A binder for this site has to cover exposed leucine, methionine and valine side chains that lie among charged glutamates and lysines, mostly on loops. Burying nonpolar surface is generally favorable, but stripping water from a neighboring charge or backbone group is costly unless it finds a new partner. The target is an ArnR1-like winged helix-turn-helix domain-containing protein from Methanobrevibacter, and the binder is a 91-residue minibinder that meets it with its first and second helices.

Target sequence: MDEKEMYEILGYIKISPYRTETLKAINNELKMPSEIAKEINISTSQVSAALSDLKKKNLVICVNEEVRKGRLYKCTDLGKEILKKI

Starting binder sequence: MSEPELLLAFLDRFIERAAREGPQDEEAAEDDMSFFVSILALAGKASANSPDGPEIRRRIFQLFNRFVQVMGLDPASARRFRRRLLRLMRQ

Here is the predicted structure of the unmutated complex.
Amino acid sequence: MDEKEMYEILGYIKISPYRTETLKAINNELKMPSEIAKEINISTSQVSAALSDLKKKNLVICVNEEVRKGRLYKCTDLGKEILKKI
Amino acid sequence: MSEPELLLAFLDRFIERAAREGPQDEEAAEDDMSFFVSILALAGKASANSPDGPEIRRRIFQLFNRFVQVMGLDPASARRFRRRLLRLMRQ
């Protein structure tokens, strides 16, 4: 990834406190949206929206996409790089 | 941590919460067991070809047994979920 793309992703994350705090809350762990919501004190639906945004940018991945309930998220390698810069 | 280790760490947290909150109704307990087993199976599959596979598998069955005890499952239910776990790990 080139430097321009990295800055665009950083801007995309930093403009949204929900995206920023959601990514930070996952850190180097595996978490459900409800766990994240409780930790950062926002609704589960707000976390789910932030996770969708982060997933579109390849910053997080769901390890069990097939389930309707209990999806678990972790940071990708790119997501971990972004964490170092925010 | 590897993905299997992250999955097992999550399940440790899940057991701790279940132990503190106590028993739920029977339908919720069934749903929790099904979910728990599915995540155990993911850990088993993620570690199938790793050098740590045998150790991860041992920890999987230890966690399964712990959760069976926390949930107070009868032996027939425990056998049913154990069979499901083994089936899912082979997929």

All structures and outcomes here are computed rather than measured, with each change in binding taken from how a structure prediction model scores the variant's interface. Every mutation is made in the binder and judged against the parent sequence, meaning the best design up to that point. A mutation is carried forward only when its variant becomes the new parent.

## Variant 1: leucine 6 to isoleucine

Leu6, on the binder's first helix, rests against target Glu29 and Leu30. Mutating it to isoleucine gives a large predicted loss, and the binder can no longer be placed on the target with confidence. Since these side chains are isomers, shape is the likely cause: isoleucine branches at the beta carbon, next to the backbone, and suits a helix less well.

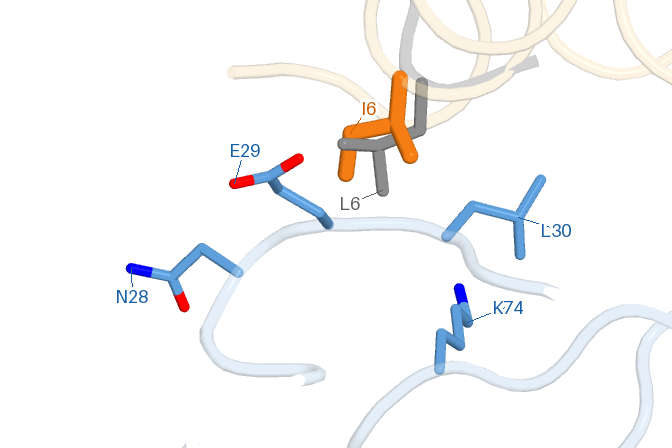
Binder leucine 6 (gray) to isoleucine (orange), with target Asn28, Glu29, Leu30 and Lys74 in blue. Dashes in these pictures mark polar contacts in a single prediction; the text goes by what most predictions agree on, which may be fewer bonds.

## Variant 2: arginine 13 to histidine

Histidine replaces Arg13 of the first helix, which forms salt bridges with target Glu29 and Glu35 and a hydrogen bond to the backbone of target Leu30. The variant is far inferior by the score. His13 makes no lasting contact, and binder Phe10 also loses touch with target Glu35. Histidine is probably too short, and too seldom charged, to stand in for arginine.

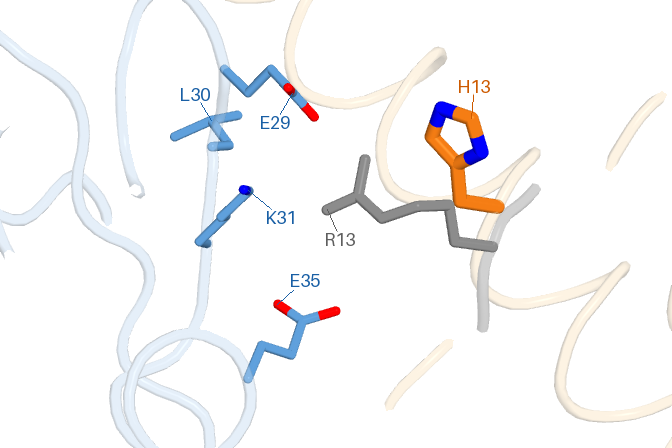
Arginine 13 to histidine, with target Glu29, Leu30, Lys31 and Glu35.

## Variant 3: phenylalanine 10 to methionine

The ring of binder Phe10, also on the first helix, lies against target Met32, Glu35 and Leu72. Methionine in its place is expected to reduce affinity sharply. No reliable bound arrangement emerges, so new contacts cannot be read. A flexible chain, although nonpolar, may be a poor substitute for a broad, rigid ring.

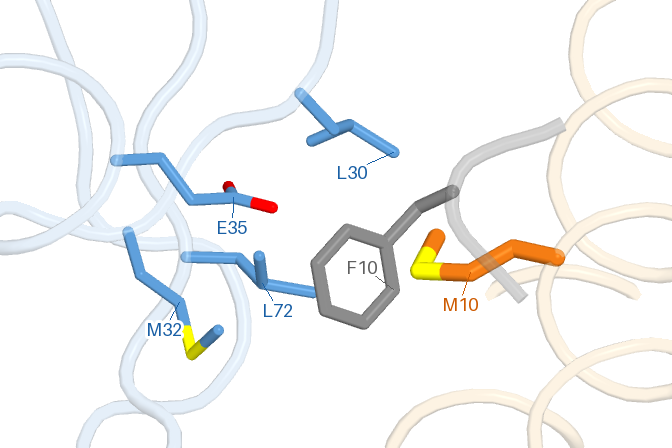
Phenylalanine 10 to methionine, with target Leu30, Met32, Glu35 and Leu72.

## Variant 4: leucine 7 to histidine

This variant puts histidine at Leu7, a first-helix residue that touches target Leu30. The result is a large predicted loss. His7 still meets that leucine, so the contacts alone do not explain it, though holding a polar ring against a nonpolar side chain is plausibly costly.

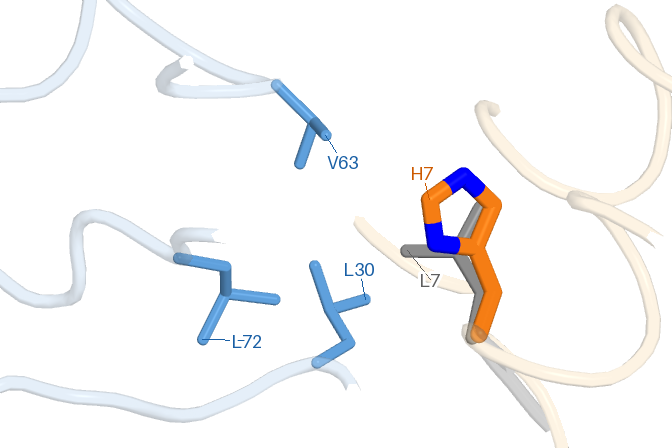
Leucine 7 to histidine, with target Leu30, Val63 and Leu72.

## Variant 5: phenylalanine 10 to tyrosine

Tyrosine adds a hydroxyl to binder Phe10, the ring that covers target Met32, Glu35 and Leu72. By the score the variant is about equal to the parent sequence, which is retained. Tyr10 hydrogen-bonds to target Glu35, keeps Leu72 and touches Leu30 instead of Met32. Meanwhile binder Arg13 loses its salt bridge to target Glu35, and binder Leu6 parts from target Glu29. The new interactions may simply offset those displaced.

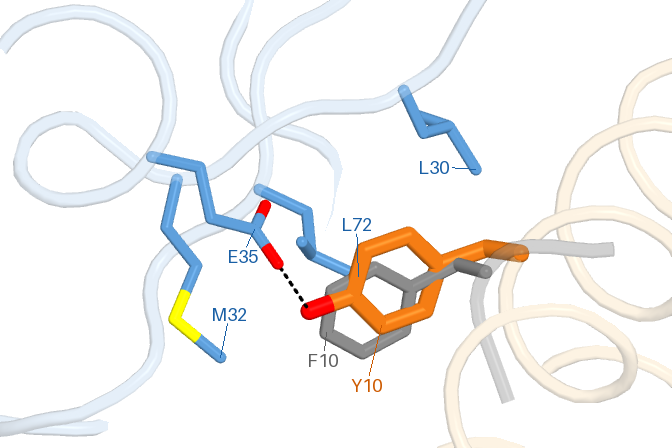
Phenylalanine 10 to tyrosine, with target Leu30, Met32, Glu35 and Leu72.

## Variant 6: glutamate 3 to leucine

Near the start of the first helix, binder Glu3 forms a salt bridge with target Lys74. Its mutation to leucine is expected to enhance affinity, and this variant becomes the parent sequence. Leu3 lies against target Val63, while binder Leu6 picks up a contact with target Lys74. An exposed salt bridge is often worth little because water solvates its partners well, so trading it for nonpolar contact may account for the gain.

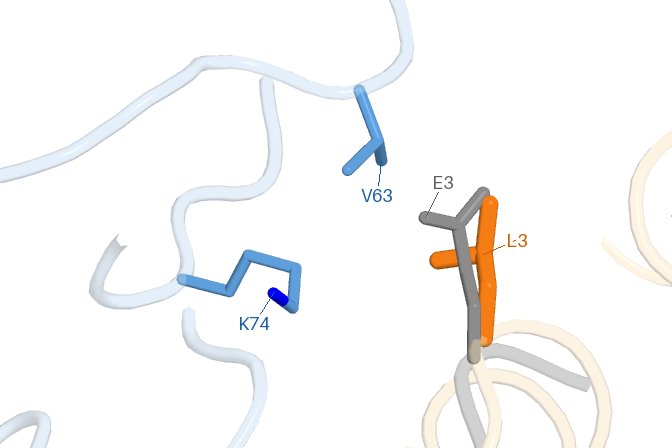
Glutamate 3 to leucine, with target Val63 and Lys74.

## Variant 7: leucine 7 to lysine

In the new parent, binder Leu7, the neighbor of target Leu30, is changed to lysine. The variant is greatly inferior by the score. Lys7 preserves the contact, as histidine does, which suggests that the penalty lies in the side chain's character, here a charge brought close to nonpolar surface.

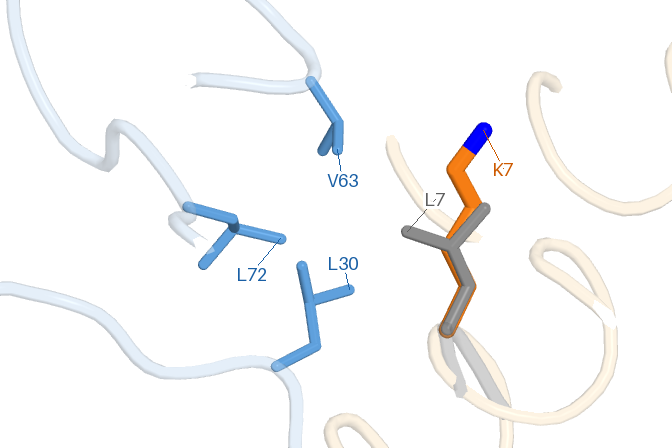
Leucine 7 to lysine, with target Leu30, Val63 and Leu72.

## Variant 8: phenylalanine 35 to tyrosine

On the binder's second helix, Phe35 touches target Met32 and Gly70. Tyrosine here brings a predicted gain and joins Leu3 in the parent sequence. Tyr35 gives up target Met32 but stays against Gly70 and hydrogen-bonds to its backbone. Glycine leaves the main chain unusually accessible, and the hydroxyl probably uses that opening to secure the ring on the loop.

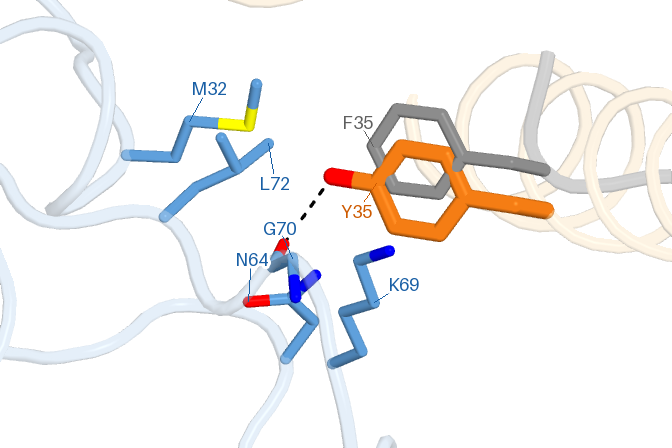
Phenylalanine 35 to tyrosine, with target Met32, Asn64, Lys69, Gly70 and Leu72.

## Variant 9: aspartate 31 to glutamate

Binder Asp31, on the second helix, has no persistent contact with the target. Lengthening it to glutamate leaves predicted affinity essentially unchanged, and the mutation is not kept. Glu31 is likewise unengaged, so the target presumably sees little difference.

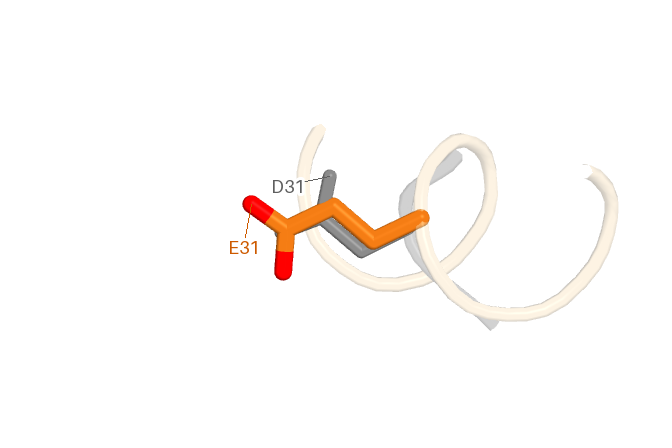
Aspartate 31 to glutamate, with no target residue near enough to be drawn.

## Variant 10: phenylalanine 14 to glutamine

Glutamine replaces Phe14, a first-helix residue without a regular partner on the target. The variant scores about the same as the parent sequence, which stands. Gln14 only grazes target Met32 and Glu35, apparently too lightly to matter.

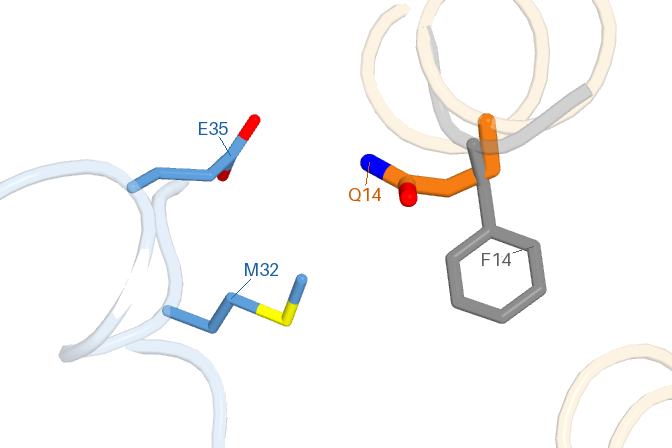
Phenylalanine 14 to glutamine, with target Met32 and Glu35.

## Variant 11: isoleucine 39 to lysine

Ile39 of the binder's second helix sits against target Leu72. Mutation to lysine is expected to reduce affinity. Lys39 retains that contact and reaches target Asn64, but binder Leu42 comes away from target Val63. The added reach probably fails to repay the lost packing and the cost of a charge beside a leucine.

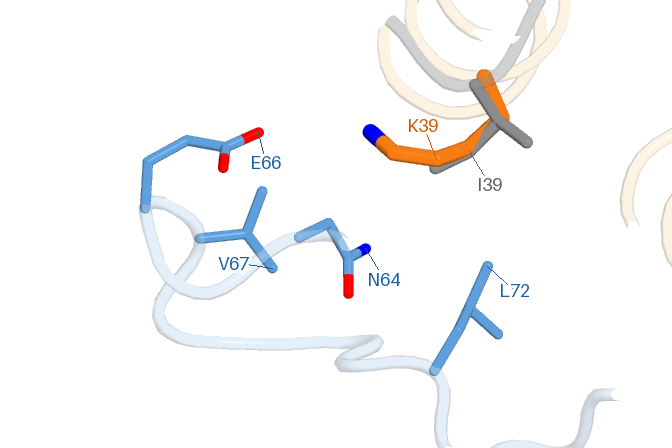
Isoleucine 39 to lysine, with target Asn64, Glu66, Val67 and Leu72.

## Variant 12: tyrosine 35 to alanine

Binder Tyr35, which rests on target Gly70 and hydrogen-bonds to its backbone, is mutated to alanine. A large predicted loss follows. Ala35 has no stable contact with the target. Together with the comparison between phenylalanine and tyrosine, this suggests that the ring supplies reach and packing, to which the hydroxyl adds.

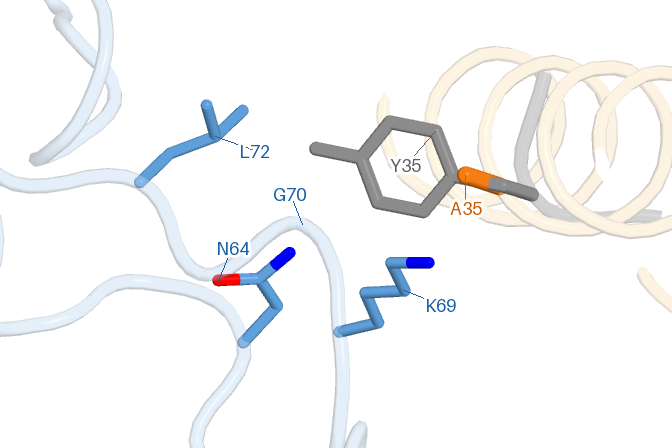
Tyrosine 35 to alanine, with target Asn64, Lys69, Gly70 and Leu72.

## Variant 13: leucine 6 to glutamate

Glutamate takes the place of binder Leu6, which adjoins target Glu29 and Leu30. This variant is inferior by the score. Glu6 keeps target Leu30 and forms a salt bridge with target Lys74, but no longer touches Glu29. The ion pair may not make up for a less nonpolar side chain and repulsion from the target's nearby glutamate.

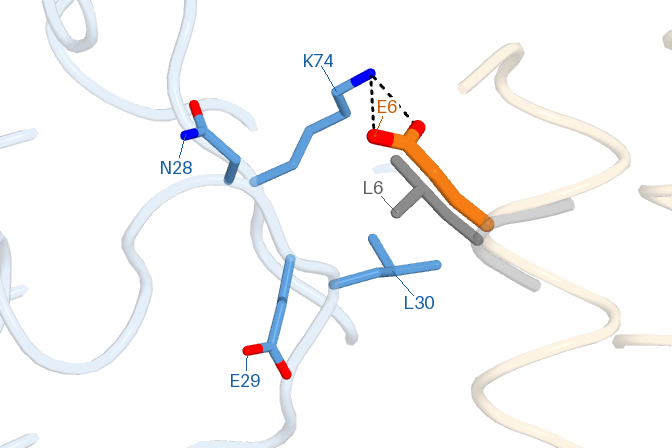
Leucine 6 to glutamate, with target Asn28, Glu29, Leu30 and Lys74.

## Variant 14: serine 38 to isoleucine

Ser38, on the binder's second helix, makes no sustained contact with the target. Changing it to isoleucine is predicted to be roughly neutral, so serine stays. Ile38 just brushes target Val67 and likely buries too little surface to help.

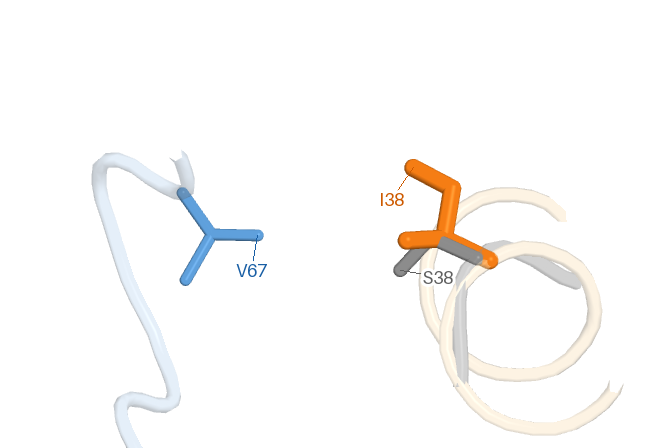
Serine 38 to isoleucine, with target Val67.

## Variant 15: leucine 6 to valine

Here binder Leu6, in contact with target Glu29 and Leu30, becomes valine. Affinity is expected to fall steeply. Val6 touches only Leu30, and farther away binder Phe10 loses target Glu35 and binder Leu42 loses target Val63. Valine and isoleucine both carry large penalties against their parents, whereas glutamate carries a more moderate one, hinting that beta branching here disturbs how the binder is seated.

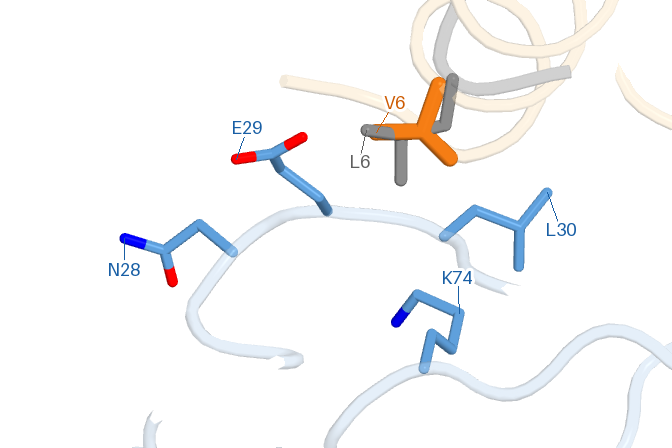
Leucine 6 to valine, with target Asn28, Glu29, Leu30 and Lys74.

## Variant 16: leucine 7 to tryptophan

Tryptophan is introduced at binder Leu7, against target Leu30. The score rates this variant far inferior to the parent sequence. Trp7 touches target Leu30 and Val63, and binder Leu3 gains target Lys74, but binder Leu42 is separated from Val63. The bulky ring probably crowds the interface. With histidine and lysine also disfavored, the position seems to need both nonpolar character and moderate size.

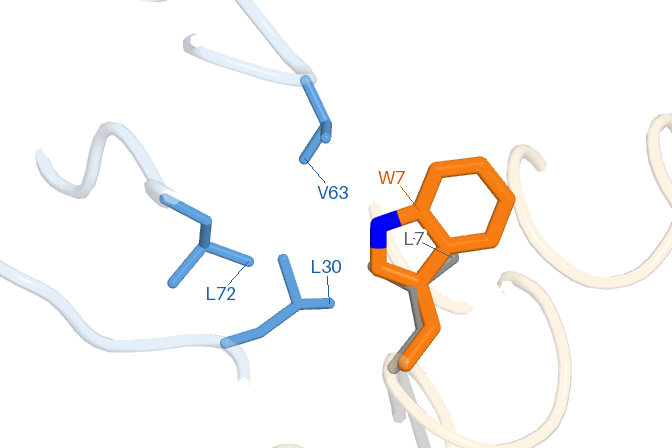
Leucine 7 to tryptophan, with target Leu30, Val63 and Leu72.

## Variant 17: phenylalanine 10 to arginine

Binder Phe10, lying on target Met32, Glu35 and Leu72, is mutated to arginine. The predicted loss is large. Arg10 forms a salt bridge with target Glu35, hydrogen-bonds to the Leu30 backbone and touches Leu72, and binder Leu3 gains target Leu30. However, binder Arg13 loses its bonds to target Glu29 and the Leu30 backbone, and binder Leu6 also leaves Glu29. The new arginine appears to compete with Arg13 while, like methionine, giving up the aromatic ring.

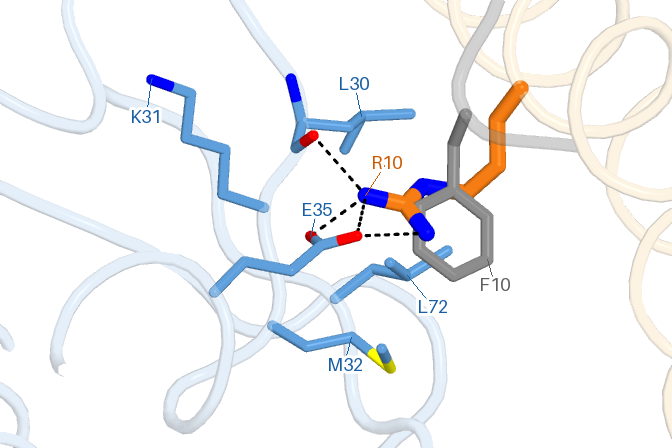
Phenylalanine 10 to arginine, with target Leu30, Lys31, Met32, Glu35 and Leu72.

## Variant 18: alanine 28 to glutamate

Ala28 of the binder's second helix, which has no consistent target contact, becomes glutamate. The variant is comparable to the parent sequence by the score and is not adopted. Glu28 finds no partner on the target either, and its charge presumably remains in water.

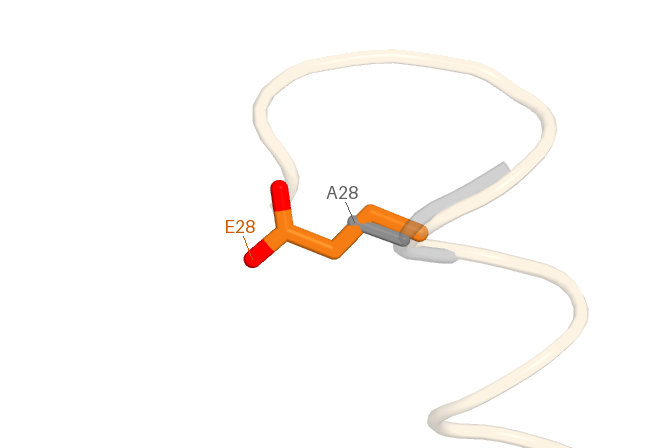
Alanine 28 to glutamate, with no target residue close enough to be shown.

## Variant 19: arginine 17 to glutamine

Arg17, on the binder's first helix, leans on target Glu35 and forms a salt bridge with it. Mutation to glutamine produces no appreciable predicted change, and arginine is retained. Gln17 has no steady hold on the target, so the bridge seems dispensable, perhaps because binder Arg13 already pairs with the same glutamate.

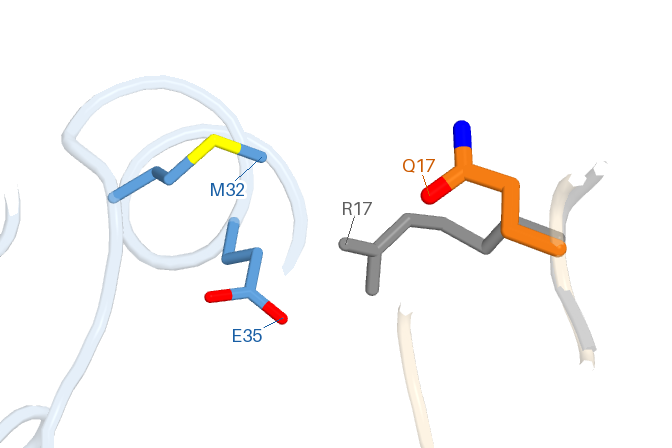
Arginine 17 to glutamine, with target Met32 and Glu35.

## The final design and the preferences of the site

The best design is variant 8, which combines glutamate 3 to leucine with phenylalanine 35 to tyrosine. It is far superior to the starting binder by the score, and its interface is predicted with confidence.

Final binder sequence: MSLPELLLAFLDRFIERAAREGPQDEEAAEDDMSYFVSILALAGKASANSPDGPEIRRRIFQLFNRFVQVMGLDPASARRFRRRLLRLMRQ

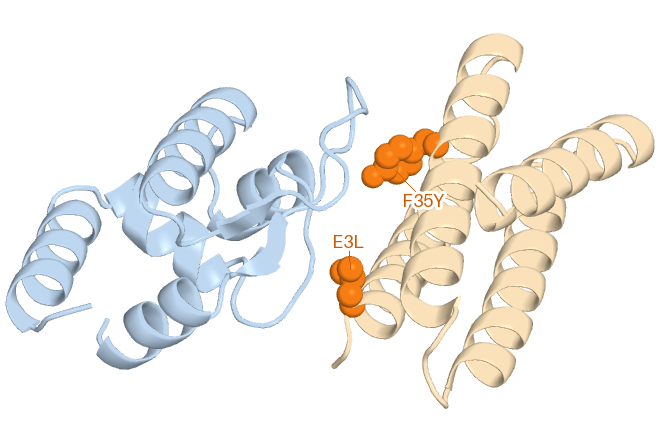
The whole final complex, with the target in pale blue, the binder in pale orange and the changed side chains, Leu3 and Tyr35, as orange spheres.

On the binder's first helix, the predictions favor leucine at positions 6 and 7 against target Leu30, and an aromatic ring at position 10 over target Glu35 and Leu72, where phenylalanine and tyrosine do about equally well. They favor arginine at position 13, where it links target Glu29 and Glu35 with the Leu30 backbone. Leucine is preferred to glutamate at position 3, although its contact with target Val63 is not a steady feature of the final complex, so removal of the glutamate may be part of the benefit.

On the second helix, the predictions favor tyrosine at position 35, to cover target Gly70 and bond to its backbone, and nonpolar isoleucine over lysine at position 39, beside target Leu72. Binder Leu42 covers target Val63 and loses that contact in several inferior variants, but is never itself mutated. Binder positions 14, 17, 28, 31 and 38 tolerate the mutations tried without gaining from them.

The changes to avoid, on these predictions, are beta branching at binder position 6, polar or oversized residues at 7, removal of the ring at 10 or 35, and a shorter, mostly neutral residue at 13. Charged replacements at positions 6, 7, 10 and 39 are also disfavored, even when they form a new salt bridge. The modelled site prefers well-fitted nonpolar packing, with polar bonds added where they displace none already in place.